Student: Which surface does this minibinder cover on its target, a HIT family protein from an Erysipelotrichia bacterium?

Target: MCVFCSIIKGDIPTNLVYEDDVVIAILDISQATKGHTLVIPKKHYVNIYDVEEETLKHMIAVCKKMAILLTDRLNADGCNIVSNNNEAAGQAVGHIHFHVIPRYVGDDYYIRGQVHDYDLKEILAKITK

Starting binder: GEEEEREELERYMKTMSELEQDLIEDIRKKKNKPQAQNILDEESDLLILLVKSQIDSYDEENQKELKEFLKDMEEAFEEVREELKQ

The predicted pose of the binder on its target:
């Protein structure tokens, strides 16, 4: 049993933003920023590696709708769309979901990677062989 | 009415109990993996927040029962958290 499947069944109350035959969009209860929204397919897939391509295309289209809606209604200055796939990337719930995170100048949400001196030709050769 | 509210509460607590049990079982299967602690913390926090968000939706008697359920859930997660430290 999965918490998102329980939400989709109606067993757990939620703050619904959008719904169609394929997905729901709900407010993330943590609200990393004001308006932080999740786009979740009604069918259970674990993450990007097992989701059907047409469902994935629809999910990203809804993310666009949410980004525009949230920007217009909450006066956001930007938006992140995030997919966490597997534990190393911070996936906790094993049901695919995209985060739509409104951003505001001066907010406290932070994503930053470090710069490394990796050999790009070596990496490219491994990917394309 | 009061009967509908009681039935709704019972269904809700059953759903949350099943999610709690599934999470605990999944974490115990992963106890030797370095990510198990983070997964437990994130998913248990979600379940706790969901239960807390529903308390005010019920009358005083049902709030008391849901608060007891929440306390039991928190204790169960703390017990598993201690298991991971071993």
């Amino acid at each position: 049993m999965c918490v998102f499947c329980s939400i989709i069944k109606g067993d757990i109350p939620t703050n619904l933003v959008y719904e169609d035959d394929v997905v729901i969009a709900i407010l993330d209860i943590s609200q990393a920023t004001k308006g932080h929204t999740l786009v979740i397919p009604k069918k259970h897939y674990v993450n990007i590696y097992d989701v059907e391509e047409e469902t994935l295309k629809h999910m990203i289209a809804v993310c666009k709708k949410m980004a525009i809606l949230l920007t217009d209604r909450l006066n956001a200055d930007g938006c992140n769309i995030v997919s966490n796939n597997n534990e190393a990337a911070g996936q906790a719930v094993g049901h695919i979901h995209f985060h739509v995170i409104p951003r505001y100048v001066g907010d406290d949400y932070y994503i930053r990677g470090q710069v490394h001196d990796y050999d790009l030709k070596e990496i490219l050769a491994k990917i394309t062989k | 009415g009061e009967e509908e509210e009681r039935e709704e509460l019972e269904r809700y607590m059953k759903t949350m109990s099943e999610l709690e049990q599934d999470l605990i079982e999944d974490i115990r299967k992963k106890k030797n993996k370095p990510q198990a602690q983070n997964i437990l913390d994130e998913e248990s926090d979600l379940l706790i927040l969901l239960v807390k968000s529903q308390i005010d939706s019920y009358d005083e008697e049902n709030q008391k029962e849901l608060k007891e359920f929440l306390k039991d859930m928190e204790e169960a997660f703390e017990e598993v958290r201690e298991e991971l430290k071993q």

Tutor: Its first two helices lie over the target's N-terminal stretch, from Met1 to Pro13, and loops around Ile29 and from Glu87 to Val93. All structures and binding effects here are evaluated by computer, with nothing measured. Swapped residues are always the binder's, and their contact partners the target's. Each variant faces the reference, the best design so far.

Student: Tyr12 rests on Ile12 and Pro13, Asp22 hydrogen-bonds to Met1's backbone, and Leu49 meets Ile29. Does Y12D/D22L/L49Y disrupt association?

Tutor: Yes, severely, in the prediction. No reliable bound arrangement emerges, so new contacts are unknown. Losing an aromatic ring and a hydrogen-bonding side chain together may be responsible.

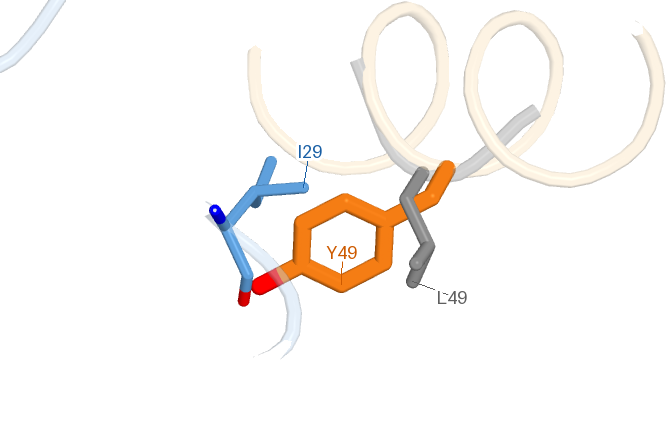
L49Y near target Ile29, overlaid on the earlier design's pose, with the old side chain gray, the new orange and target residues blue. In every panel, a dashed line is a polar contact in that particular model; the text counts only contacts that most of the models share.

Student: Gln35 touches Glu87, Leu46 touches Val3, and loop residue Asp59 has no lasting partner. Is Q35I/L46M/D59S likely to make the binder stickier?

Tutor: Yes, likely stickier, and it becomes the reference. Ile35 keeps Glu87, Met46 reaches Val93 as well as Val3, and binder Ile39 gains Ala92. Flexible methionine may bridge these nonpolar patches better, though no swap is isolated.

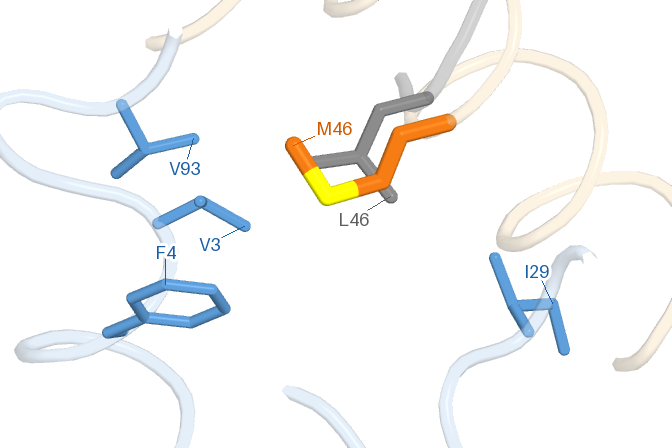
L46M with target Val3, Phe4, Ile29 and Val93.

Student: Ser17 is off the interface, Glu43 contacts Ala92 and Val93 and hydrogen-bonds to the latter's backbone, and Ser53 grazes Ile29. Is binding lost with S17A/E43V/S53E?

Tutor: No, a gain is predicted, and these swaps carry into the reference too. Val43 keeps only Ala92, while Glu53 and binder Met46 settle against Ile29. Better coverage of Ile29 may outweigh the lost hydrogen bond.

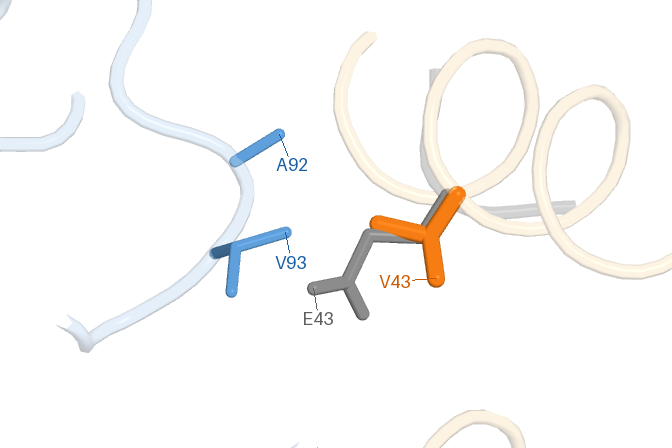
E43V beside target Ala92 and Val93.

Student: Loop residue Lys30 forms a salt bridge with Glu87, Met46 spans Val3 and Ile29, and Leu47 skims Val3. Does K30L/M46R/L47Q disrupt association?

Tutor: Yes, the predicted disruption is large. Arg46 keeps Ile29, pairs with Asp28 and hydrogen-bonds to Ser30, but Leu30 cannot form a salt bridge, and positions 46 and 47 both leave Val3. The new polar bonds apparently cannot repay those losses.

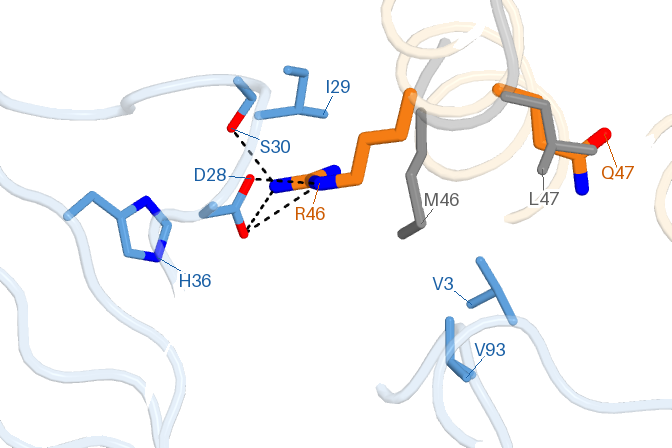
M46R/L47Q with target Val3, Asp28, Ile29 and Ser30.

Student: Ile35 lies against Glu87, Leu47 at Val3's edge, and Leu49 on Ile29. Should I35H/L47V/L49F be stickier?

Tutor: No, likely far less sticky. Phe49 retains Ile29, but His35 hardly reaches Glu87, Val47 loses Val3, and binder Tyr12 leaves Pro13. The interface may be loosening in several places.

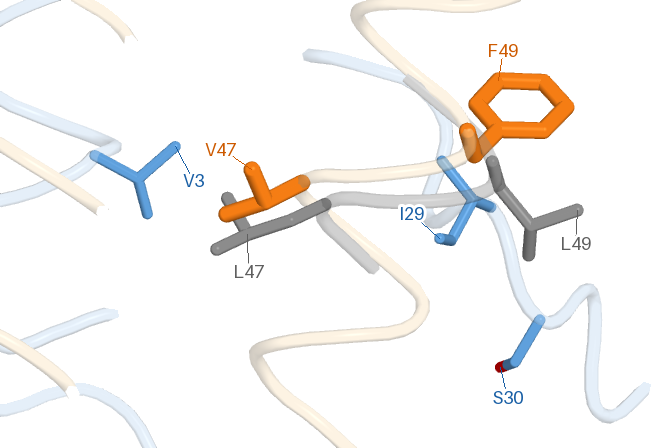
L49F/L47V near target Val3, Ile29 and Ser30.

Student: Glu18 touches Met1, Val43 touches Ala92, and Leu49 touches Ile29. Is binding lost with E18I/V43L/L49Q?

Tutor: No, it's predicted to be preserved, and the reference stays. Each replacement keeps its partner, and binder Met46 adds Val93. These positions seem to allow some variety, even a polar side chain at 49.

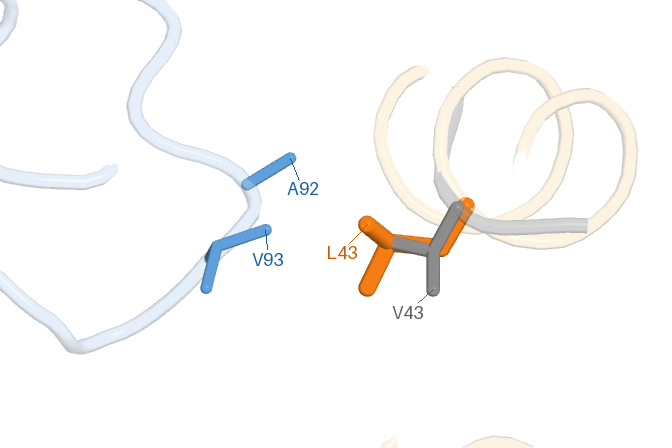
V43L beside target Ala92 and Val93.

Student: Glu18 meets Met1, Leu19 covers Met1, Cys2 and Val3, and Glu53 meets Ile29. Does E18I/L19I/E53I disrupt association?

Tutor: Yes, predicted association weakens. Ile18 and Ile53 keep their partners, but Ile19 loses Cys2, perhaps because it branches closer to the backbone. E18I appeared in the previous, neutral variant, so the other swaps are likelier causes.

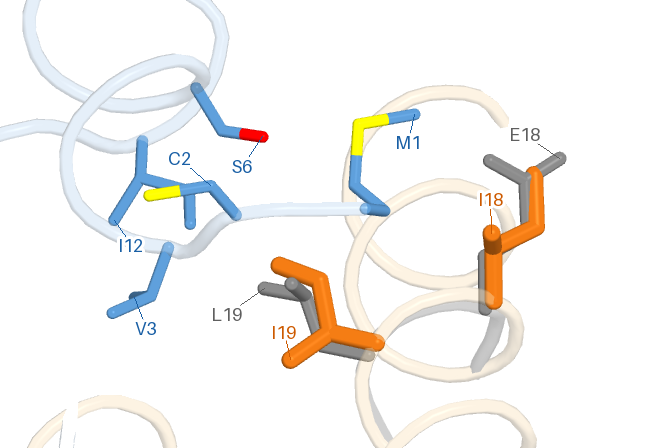
L19I/E18I with target Met1, Cys2 and Val3.

Student: Leu19 sits on that N-terminal patch, Asn38 has no regular partner, and Glu42 touches Ala92. Is L19Y/N38M/E42F likely to be stickier?

Tutor: No, likely much less sticky. Yet Tyr19 adds Ser6 and Ile12, hydrogen-bonding to Ser6 and Cys2's backbone, while Met38 reaches Gly90 and Phe42 adds Val93. Binder Tyr12 loses Ile12, possibly through crowding, but the contacts hardly explain such a drop.

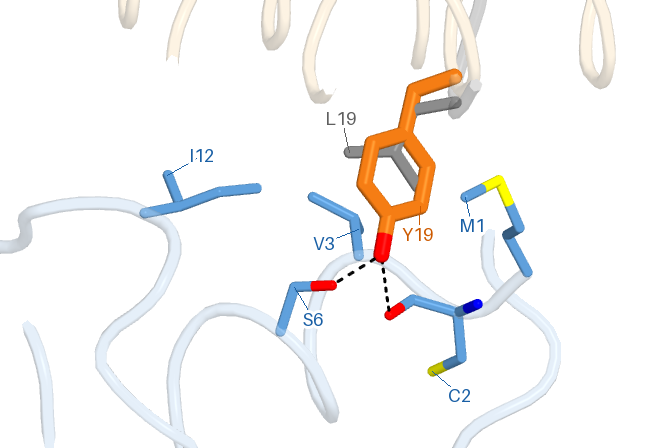
L19Y among target Met1, Cys2, Val3, Ser6 and Ile12.

Student: Met16 rests on Ile12, Ile35 on Glu87, and Glu53 on Ile29. Is binding lost with M16F/I35L/E53R?

Tutor: Yes, predicted binding declines. All keep their partners, and binder Lys30 and Leu47 sit closer against Glu87 and Val3, respectively. Binder Tyr12 again loses Ile12, perhaps displaced by Phe16, though the cause is unclear.

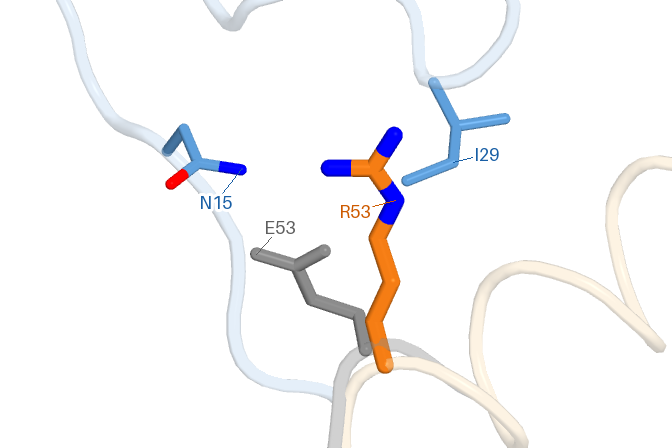
E53R near target Asn15 and Ile29.

Student: Ile35 contacts Glu87, Leu49 contacts Ile29, and Leu50 bridges Ile12 and Ile29. Does I35K/L49I/L50P disrupt association?

Tutor: Yes, heavily, as modelled. Lys35 hydrogen-bonds to Glu87's backbone and Ile49 keeps Ile29, but Pro50 trades both its partners for Pro13. Binder Met46 shifts from Ile29 toward Phe4 and Val93. Proline lacks a backbone NH and probably distorts helix 2.

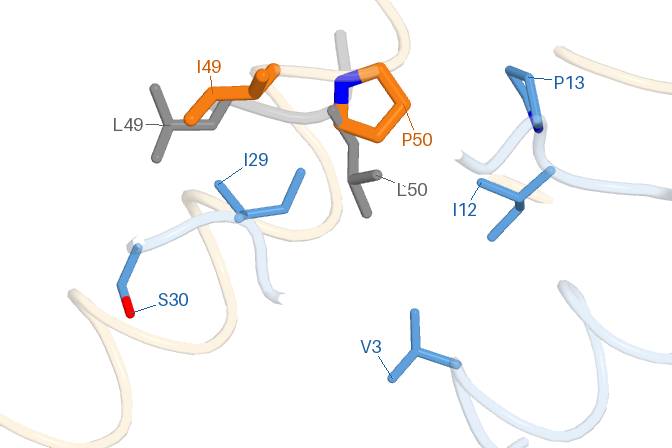
L50P/L49I with target Ile12, Pro13 and Ile29.

Student: Ile39 covers Glu87 and Ala92, Glu42 meets Ala92, and Leu50 spans Ile12 and Ile29. Should I39N/E42L/L50M be stickier?

Tutor: No, likely less sticky. Leu42 keeps Ala92 and Met50 adds Val3 and Ile7, but Asn39 only brushes its loop. Binder Tyr12 loses Ile12, and binder Leu19 loses Cys2. Methionine's extra reach may unsettle helix 1, or asparagine may offer too little nonpolar surface.

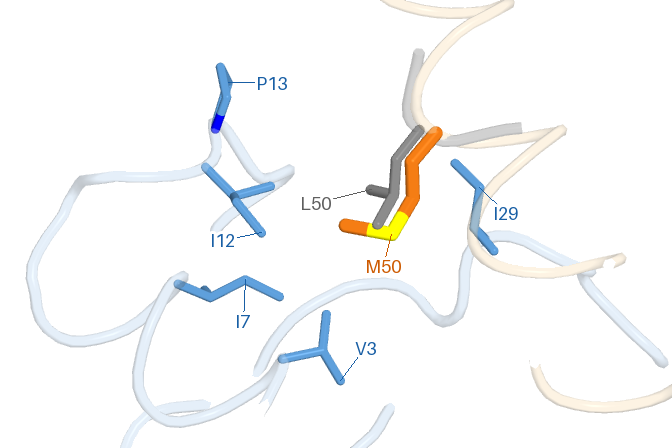
L50M among target Val3, Ile7, Ile12 and Ile29.

Student: Glu18 touches Met1, Leu47 skims Val3, and Leu50 joins Ile12 to Ile29. Is binding lost with E18A/L47I/L50A?

Tutor: Yes, predicted binding falls sharply. Ala18 and Ile47 lose contact, and Ala50 scarcely reaches Ile29. Binder Tyr12 and Leu19 again lose Ile12 and Cys2. Alanine at 50 probably leaves a hollow between the nonpolar partners.

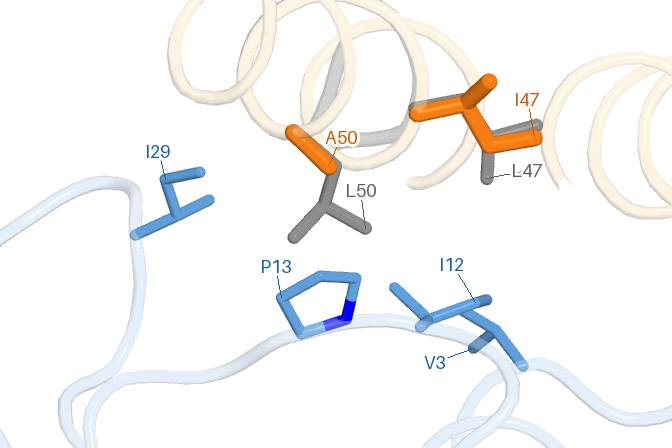
L50A/L47I near target Val3, Ile12 and Ile29.

Student: Tyr12 lies over Ile12 and Pro13, Ile39 over Glu87 and Ala92, and Leu47 just beside Val3. Does Y12W/I39M/L47Y disrupt association?

Tutor: Yes, weaker association is expected. Tyr47 engages Val3 more fully, but Met39 loses Glu87 and Trp12 merely grazes Asp11. The larger ring may not fit tyrosine's site.

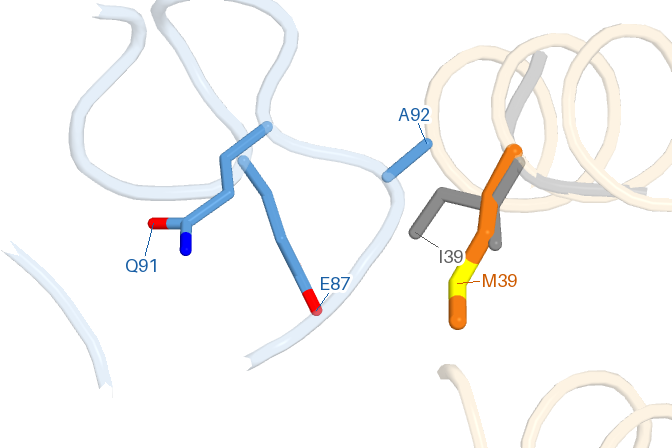
I39M by target Glu87, Gln91 and Ala92.

Student: Thr15 touches Ile12, while Asn38 and helix 3's Glu68 have no stable partners. Is T15V/N38F/E68K likely to be stickier?

Tutor: No, likely about unchanged, so the reference stands. Val15 adds Asp11, Phe38 reaches Gly90, and Lys68 stays away. These contacts may be too peripheral to matter.

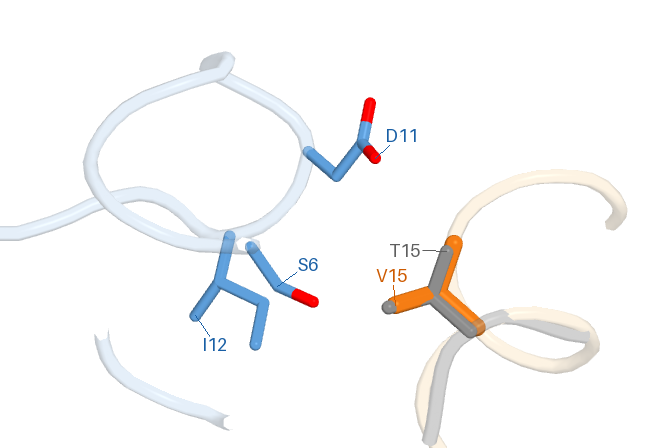
T15V with target Ser6, Asp11 and Ile12.

Student: Thr15 meets Ile12, Gln54 meets Pro13, and Glu68 is off the interface. Is binding lost with T15I/Q54E/E68K?

Tutor: No, it's expected to hold about level, and the reference remains. Ile15 contacts Asp11 and Ile12, and Glu54 keeps Pro13. Both preserve the old branching or shape, which may explain the tolerance.

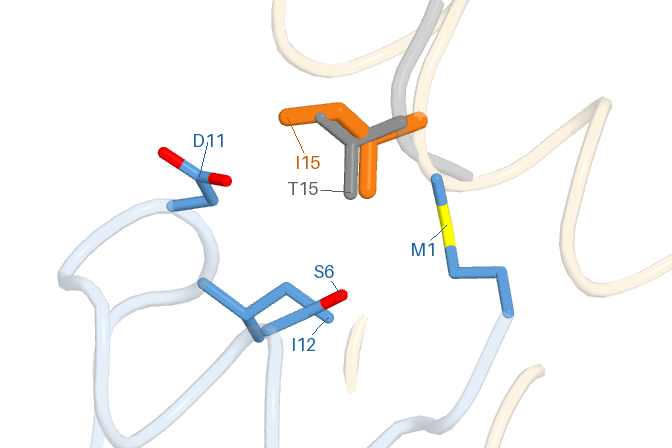
T15I near target Asp11 and Ile12.

Student: Glu18 touches Met1, Leu19 covers Met1 through Val3, and Leu50 bridges Ile12 and Ile29. Does E18K/L19A/L50V disrupt association?

Tutor: Yes, greatly, by prediction. Lys18 holds Met1, but Ala19 keeps only Met1, Val50 makes just glancing contacts, and binder Tyr12 loses Ile12. Shortening both leucines probably leaves the nonpolar patch underfilled.

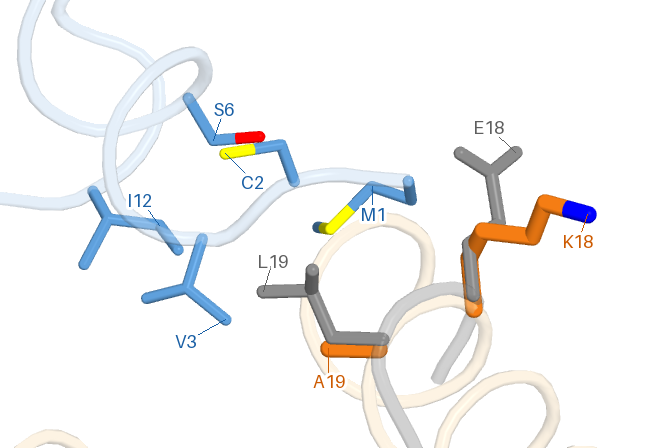
L19A/E18K with target Met1, Cys2 and Val3.

Student: Which design is best overall?

Tutor: The one combining Q35I/L46M/D59S with S17A/E43V/S53E, predicted to bind far better than the start, with a confidently modelled interface.

Final binder: GEEEEREELERYMKTMAELEQDLIEDIRKKKNKPIAQNILDEVSDMLILLVKEQIDSYSEENQKELKEFLKDMEEAFEEVREELKQ

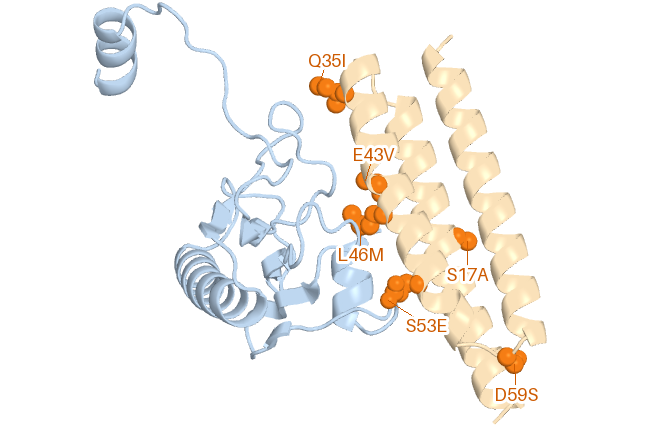
The final complex, with the target pale blue, the binder pale orange and side chains changed from the start as orange spheres.

Student: What does this target want from a binder?

Tutor: The predictions favor closely fitted nonpolar side chains: binder Leu19 on target Met1, Cys2 and Val3, Leu50 between Ile12 and Ile29, Met46 between Val3 and Ile29, and Tyr12 over Ile12 and Pro13. They also favor keeping binder Leu47 beside Val3, Glu53 on Ile29, and Asp22 bonded to Met1's backbone. At the target's Glu87 and Ala92, they favor binder Ile35, Ile39 and a valine or leucine at 43, with Lys30 supplying a salt bridge.

Binder positions 15, 18 and 54 look more forgiving. The predictions argue against proline within helix 2, arginine at 46, and shrinking or enlarging the leucines at 19 and 50, even when that adds contacts. Since swaps always came in groups, each preference for a single position remains an inference.